Designing a minibinder against a bacterial PIN family toxin

The site on this target, a putative PIN family toxin from a bacterial toxin-antitoxin system, poses a problem of mixed chemistry. Its largely helical surface sets aromatic and aliphatic side chains among charged and polar ones. A binder has to cover the nonpolar groups without stripping water from charges that it cannot pair.

The target sequence is: MPPKLKVVLDTNVLVSGFINPLGPPGRILKALRQKKFVLVTTPSINQEILTVLNRPRLQYKYGLREHLFDAAFILWEEAQVIPDPAEVKVSRDPDDNKFLAAARAGSANYLVTGDINDLLILGRYENTRIVSPAQFMDLLTDPDFGTK

The starting design, a helical binder of 80 residues, is: MTEEFLEKVRYLIQKYVESDEDSDEVDERELEAIRAIAADPDALEAFLDLAEEKLGDNPKKMKRAMRKMRRVQEEEKRQQ

Modelled complex:
């Protein structure tokens, strides 16, 4: 069997996956739960995601309360959690640099993000390809996924 | 966060993070605290913050704590 790919998901991809399970972020979250790839993350990224999911507006609007423990389980038990890495200074937006640092330190094949202006425009960071959620779902459904 | 809330979080920290004991027995106090953690985003966030502070670079023990809480939560759902 081909080796599982290592993937970093930005905060908005994971949050969107819980809000809308039928769009590309939701399908990526389902693929993660089916163990089709390895999520690479850090304590700082996990805390940001949990804090966003815990915002009252999202809890009230989307009824996310009962899913929050499932999110924490995914982020801390199912994922490959690596120690917070040294900072990188690739993007001027500090919120973006932690995902790039995690991708480098975790040897991620992909970083999945909807951030066109600061991350997607890079295309690649070292050995990590930077792709949109839709692009990543196309890769996951490609018969050649995991061979190269 | 209330003092009662913090007491439940501290109890689970002592039980799952600070103790090396790995018992399958679940008492009423543990079950009540897990209910609070599982149902309340603030309690869950506080538990995770404190657990990471105490565990430092020990992700195996954090994974073990999460597995214990999930196992108890799933057993309670099955009985309901």
């Amino acid at each position: 069997m081909p080796p599982k790919l290592k993937v970093v998901l930005d905060t908005n991809v994971l949050v969107s996956g819980f809000i809308n399970p039928l769009g590309p972020p939701g399908r990526i979250l389902k693929a993660l739960r089916q163990k089709k790839f390895v999520l690479v993350t850090t304590p700082s990224i996990n805390q940001e995601i949990l804090t966003v999911l815990n915002r009252p507006r999202l809890q009230y609007k989307y009824g996310l309360r009962e899913h929050l423990f499932d999110a924490a389980f995914i982020l801390w038990e199912e994922a490959q959690v690596i120690p917070d890495p040294a900072e990188v200074k690739v993007s001027r937006d500090p919120d973006d640099n932690k995902f790039l640092a995690a991708a480098r330190a975790g040897s991620a094949n992909y970083l999945v993000t909807g951030d066109i202006n600061d991350l997607l425009i890079l295309g690649r960071y070292e050995n990590t390809r930077i792709v949109s959620p839709a692009q990543f779902m196309d890769l996951l459904t490609d018969p050649d996924f995991g061979t190269k | 966060m209330t003092e009662e809330f913090l007491e439940k979080v501290r109890y689970l920290i002592q039980k799952y993070v600070e103790s090396d004991e790995d018992s399958d027995e679940v008492d009423e106090r543990e079950l009540e605290a897990i209910r609070a953690i599982a149902a309340d985003p603030d309690a869950l966030e506080a538990f995770l913050d404190l657990a990471e502070e105490k565990l430092g670079d020990n992700p195996k023990k954090m994974k073990r704590a999460m597995r214990k809480m999930r196992r108890v939560q799933e057993e309670e759902k099955r009985q309901q």

All structures and effects described here come from a model's prediction and assessment of the interface, and none has been confirmed by experiment.

At the start, binder helix 3 lies against target Q47, L50, N54 and L68, while helix 4 covers target F73 and E77. Both helices touch the target's F69 and W76. Each variant is made from the running best, initially the starting design, and is compared with it.

1. With E45→D and L48→M, the design is far less likely to bind, by the model. In the running best, binder E45 hydrogen-bonds to target T51 and N54, and binder L48 rests against target L50 and W76. Aspartate keeps the charge but shortens the reach, while methionine replaces a branched side chain with a more flexible one. Either could loosen helix 3, but the model cannot place this variant reliably, so its contacts are unknown.

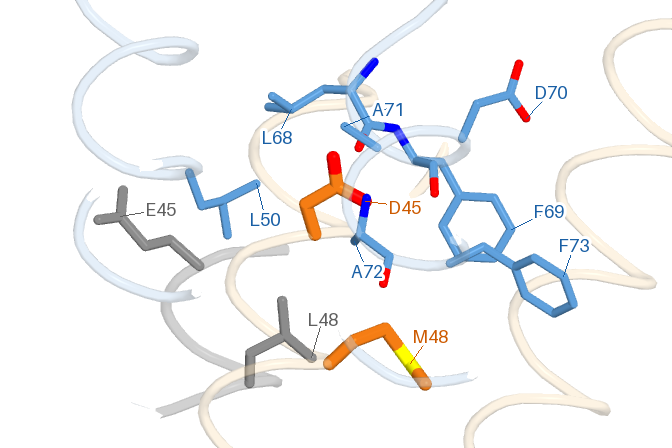
E45→D and L48→M are overlaid on the earlier pose, with old side chains gray, new ones orange, and target residues, including L50, L68 and F69, blue. Dashes in these pictures mark polar contacts in a single prediction; only those that persist from model to model count as bonds in the text.

2. The pair K63→W and M66→F makes predicted binding much less likely. Binder K63 donates hydrogen bonds to the target backbone at E77 and A79, and binder M66 fits among target F69, A72, F73 and E77. No dependable pose emerges for the variant. Tryptophan lacks lysine's flexible, charged tip, and a rigid phenyl ring may fit poorly where methionine can bend.

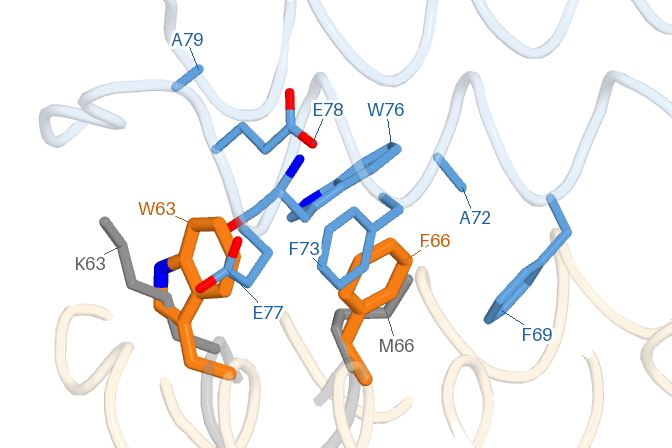
K63→W and M66→F are overlaid on the earlier pose near target F69, F73, W76 and E77.

3. A variant combining P41→T, L48→F, M66→K and R67→K is far less likely to bind in the model's view. Binder P41 originally touches target R65 and L68, binder L48 and M66 cover the nonpolar centre, and binder R67 forms a salt bridge with target E77. Burying a lysine charge at position 66 is a plausible cost, but with four mutations and no trustworthy structure the cause stays open.

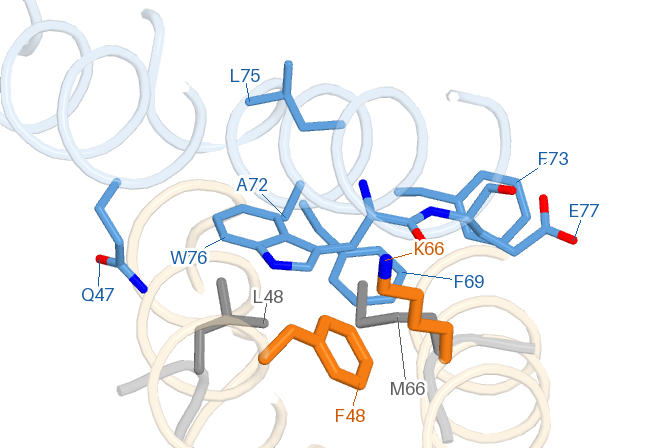
M66→K and L48→F are set on the earlier pose beside target F69, A72, F73 and W76.

4. Introducing P41→K and R67→V sharply lowers the modelled likelihood of binding. Valine cannot reproduce the salt bridge from binder R67 to target E77, and lysine brings a positive charge to where proline lay against target R65. Both readings are inferences from the old contacts, since the variant's placement is uncertain.

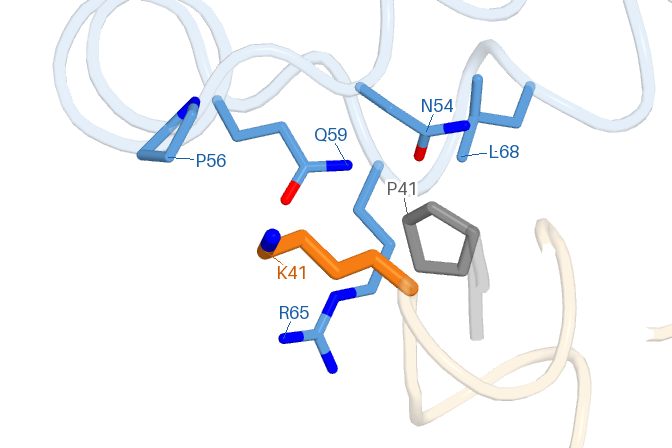
P41→K is shown with target N54, R65 and L68.

5. The model rates L48→M with K63→R as less likely to bind. Both mutations preserve chemical class, yet no clear docking arrangement results. Arginine's broad, flat end may not meet the target backbone at E77 and A79 as lysine does, and methionine may fit differently against target L50 and W76. A conservative mutation still changes shape.

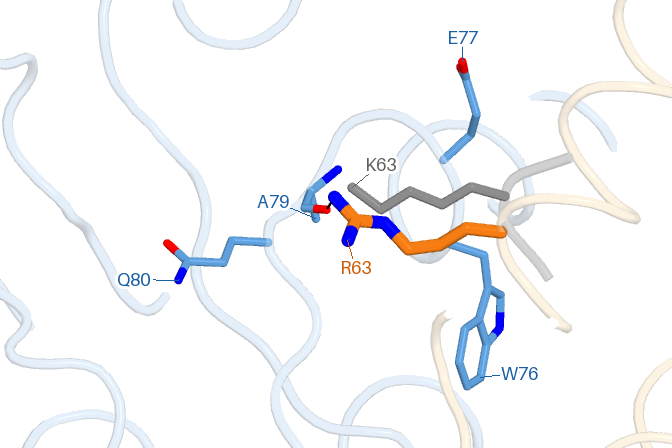
K63→R is shown beside target W76, E77, A79 and Q80.

6. After D42→F and M62→Y, binding is far less likely by the model. Phenylalanine cannot make the hydrogen bond that joins binder D42 to target N54. Binder M62 leans on target W76, where tyrosine could in principle stack, but ring stacking requires suitable spacing and angles. The prediction gives no settled pose in which to check this.

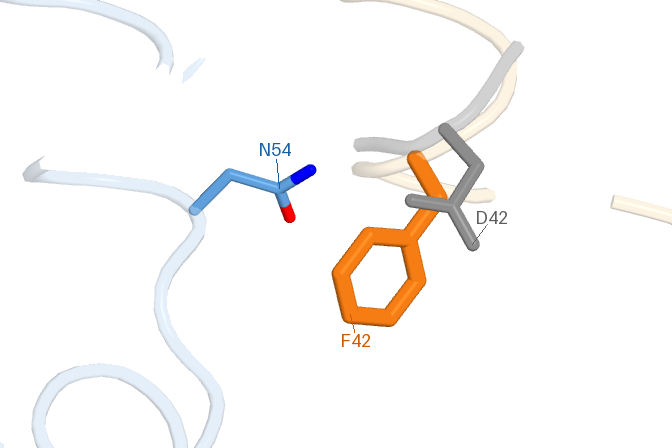
D42→F is overlaid on the earlier pose next to target N54.

7. Two tyrosines, D42→Y and R67→Y, leave the design less likely to bind, according to the model. They replace the binder's hydrogen-bond partner for target N54 and its salt-bridge partner for target E77. The new contacts are unresolved, but a neutral hydroxyl on a bulky ring may be a poor substitute for either charged group.

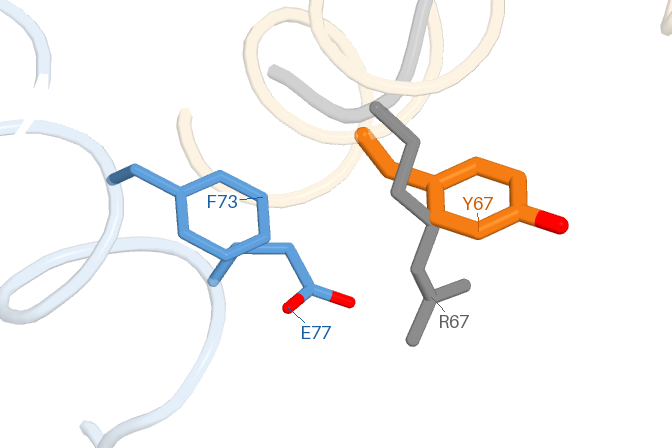
R67→Y is shown with target F73 and E77.

8. Pairing L48→F with K63→S gives a variant predicted to be much less likely to bind. Serine is probably too short to reach the target backbone that binder K63 engages, and phenylalanine may crowd the space beside target L50 and W76. The model finds no convincing placement. Neither position changes alone here or earlier, so their effects cannot be separated.

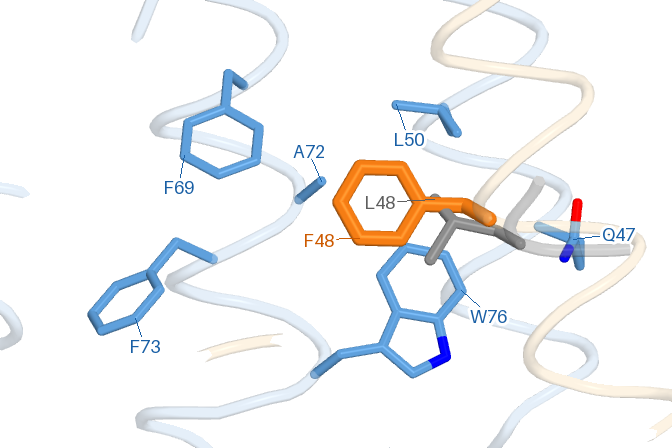
L48→F is set on the earlier pose among target L50, F69, A72 and W76.

9. The mutations L44→A and E45→D cut the computed chance of binding steeply. Binder L44 contacts target L68 and F69, while its neighbour E45 reaches target L50, T51 and N54. Shortening both may leave this turn of helix 3 short of its partners, although the variant has no reliable pose to confirm it.

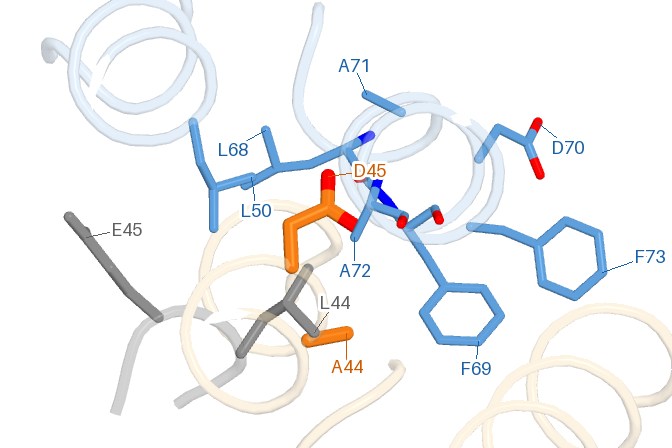
L44→A and E45→D are overlaid on the earlier pose near target L50, L68 and F69.

10. By the model, L44→I together with R67→N is far less likely to bind. Isoleucine keeps a nonpolar group available for target L68 and F69, but branches nearer the backbone, which suits a helix less well. Asparagine gives up the charge that paired with target E77. With the binder's position undetermined, either could contribute.

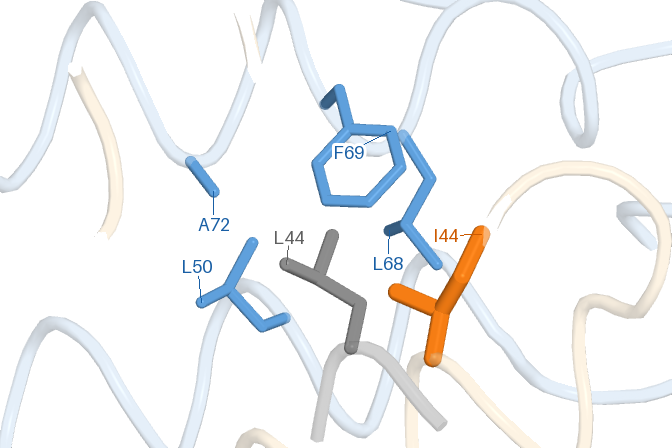
L44→I is shown with target L50, L68, F69 and A72.

11. With P41→L and E52→M, the design is far more likely to bind, by the model. Binder E52 had hydrogen-bonded to target Q47 and W76, whereas M52 lies against target Q47 and L50. Binder L41 keeps proline's contact with target R65 but not with L68. The whole pose shifts: binder L48 leaves target W76 and gains L68 and A72, binder D42 loses its hydrogen bond to target N54, and binder E45 comes off target L50. Methionine may spare the cost of dehydrating a carboxylate beside nonpolar residues, though leucine could also be responsible for the gain. Both mutations enter the running best.

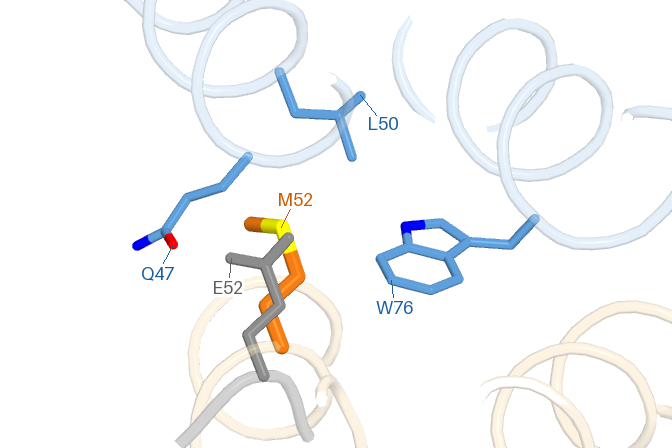
E52→M is shown near target Q47, L50 and W76, with the earlier binder overlaid on the variant's pose.

12. Adding L44→Q and P59→I makes predicted binding more likely. Binder P59 touched only target V81, while I59 spreads across target P43, V81, I82 and P83, a nonpolar patch that plausibly suits the larger side chain. Binder L44 had been only grazing target F69; Q44 now rests on that ring, as do binder F47 and L48. Binder K63 gains a hydrogen bond to the backbone of target W76 but stops packing against E77. Binder R67 loses its salt bridge to target E77, and binder R70 leaves target F69. The two mutations cannot be credited separately, and both are carried forward.

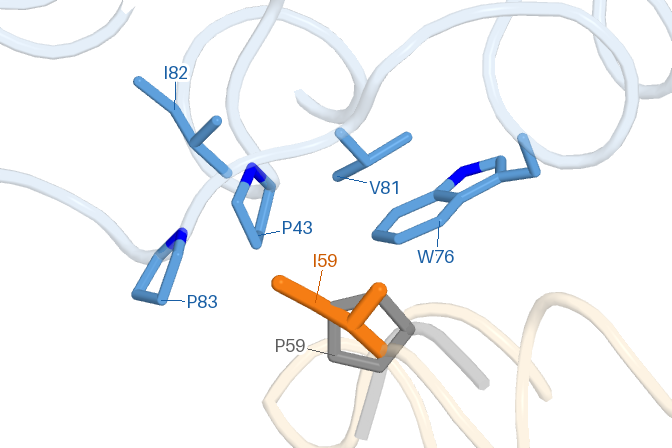
P59→I is shown with target P43, V81, I82 and P83.

13. The variant carrying K63→R and R67→E is much less likely to bind in the model. In the running best, binder K63 hydrogen-bonds to the target backbone at W76 and A79 and touches V81, while binder R67 still lies against target E77. Glutamate at 67 would bring like charges together, and arginine may again disturb the backbone bonds. No firm pose is available to test either idea.

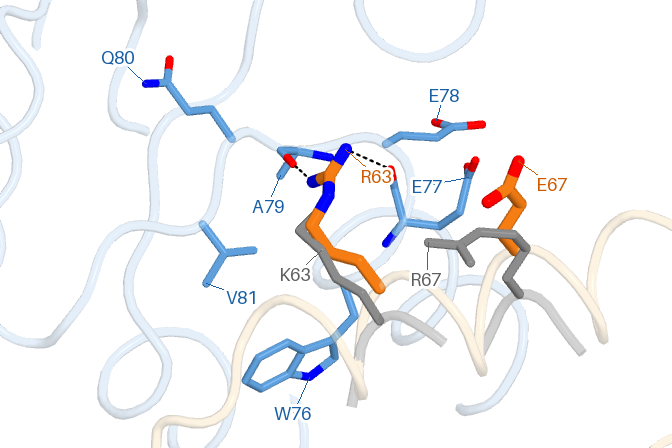
K63→R and R67→E are shown beside target W76, E77, A79 and V81.

14. Combining M62→L and R70→I greatly reduces the modelled likelihood of binding. Binder R70 at this stage lies on target F73 and forms salt bridges with target E77 and E78. Isoleucine could offer packing but no charge, and leucine may not reach target W76 as binder M62 does. The variant's own contacts remain uncertain.

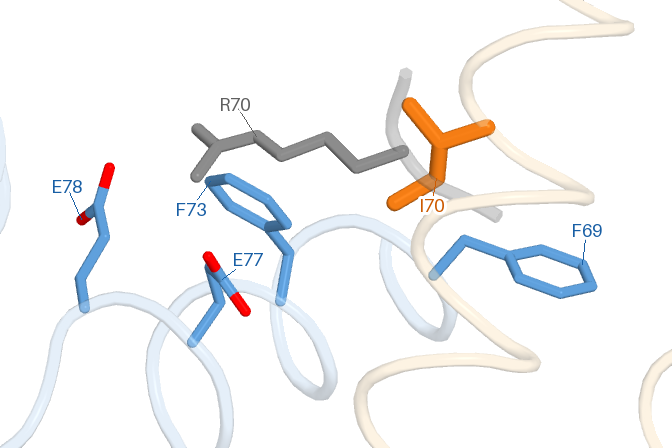
R70→I is shown with target F69, F73, E77 and E78.

15. When F47→H accompanies R70→I, the model judges binding far less likely. Histidine puts a more polar ring where binder F47 meets target F69, and the salt bridges of binder R70 are again forfeited. The complex is poorly defined. A similar result in both variants carrying R70→I suggests that the arginine matters, without isolating its effect.

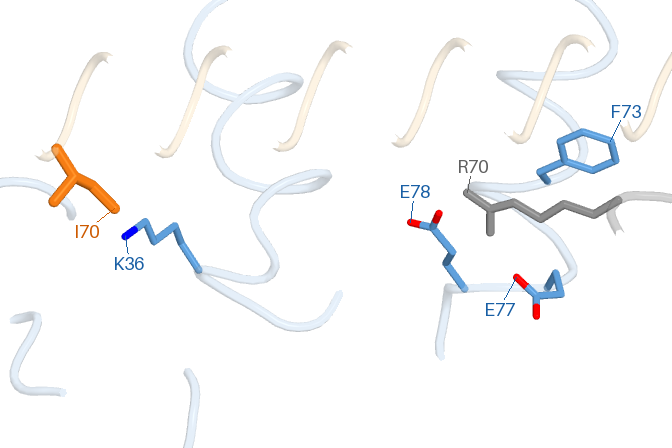
R70→I is overlaid on the earlier pose near target K36, F73, E77 and E78.

16. The set V26→M, I34→L, N58→D and E76→M is more likely to bind, according to the model. None of these binder positions touches the target consistently, before or after. Elsewhere, binder R67 regains its salt bridge with target E77, binder R70 gains one with target D70, and binder M66 trades target W76 for F69. Binder Q44 and F47 both lose contact with target F69. The effect may act through the binder's own fold, but the contacts do not reveal how. All four mutations are kept.

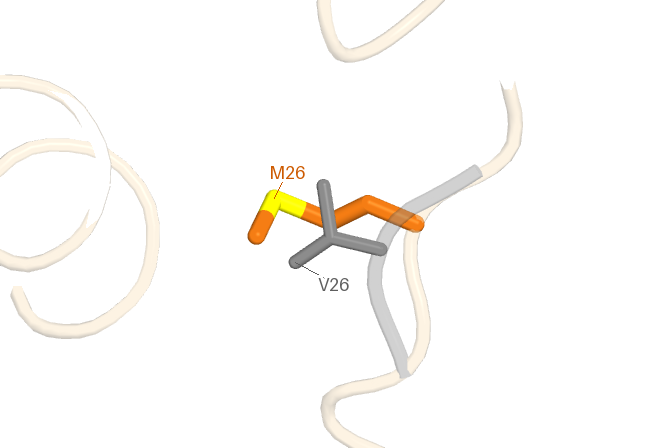
V26→M is shown with no target residue near enough to draw.

The best design overall is variant 16, which carries V26→M, I34→L, P41→L, L44→Q, E52→M, N58→D, P59→I and E76→M. The model places it with confidence and finds it far more likely to bind than the starting design.

Its sequence is: MTEEFLEKVRYLIQKYVESDEDSDEMDERELEALRAIAADLDAQEAFLDLAMEKLGDDIKKMKRAMRKMRRVQEEMKRQQ

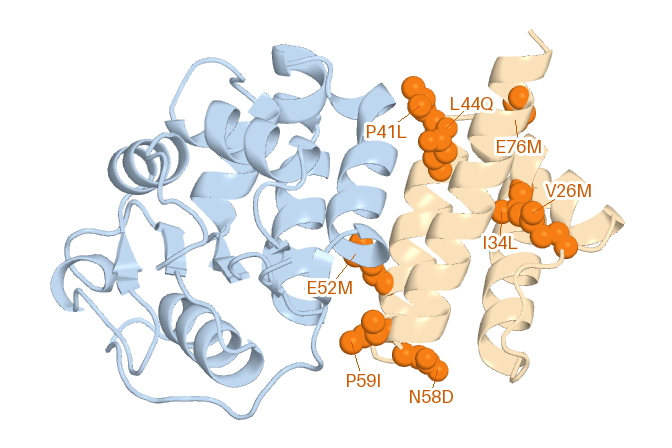
The final complex shows the target in pale blue and the binder in pale orange, with side chains that differ from the start as orange spheres.

For this target, the predictions favor a broad nonpolar face built from aliphatic side chains and methionines. Binder L48, M66 and M69 gather around target F69, binder M62 covers target W76, and binder M52 meets target Q47 and L50. Binder L41 and I59 extend the face toward target R65 at one end and the patch around target V81 at the other.

Around that face, the predictions favor matched charges: binder D42 and E45 with target R65, binder R67 with target E77, and binder R70 with target D70. They also favor keeping lysine at binder position 63, where it bonds to the target backbone at W76, E77 and A79.

They disfavor variants that put aromatic rings at binder positions 42, 48, 62 or 66, place lysine at 41 or 66, shorten E45, or replace L48, K63, R67 or R70, even with a similar residue where one is tried. Because every variant combines mutations, each of these single-position preferences remains an inference.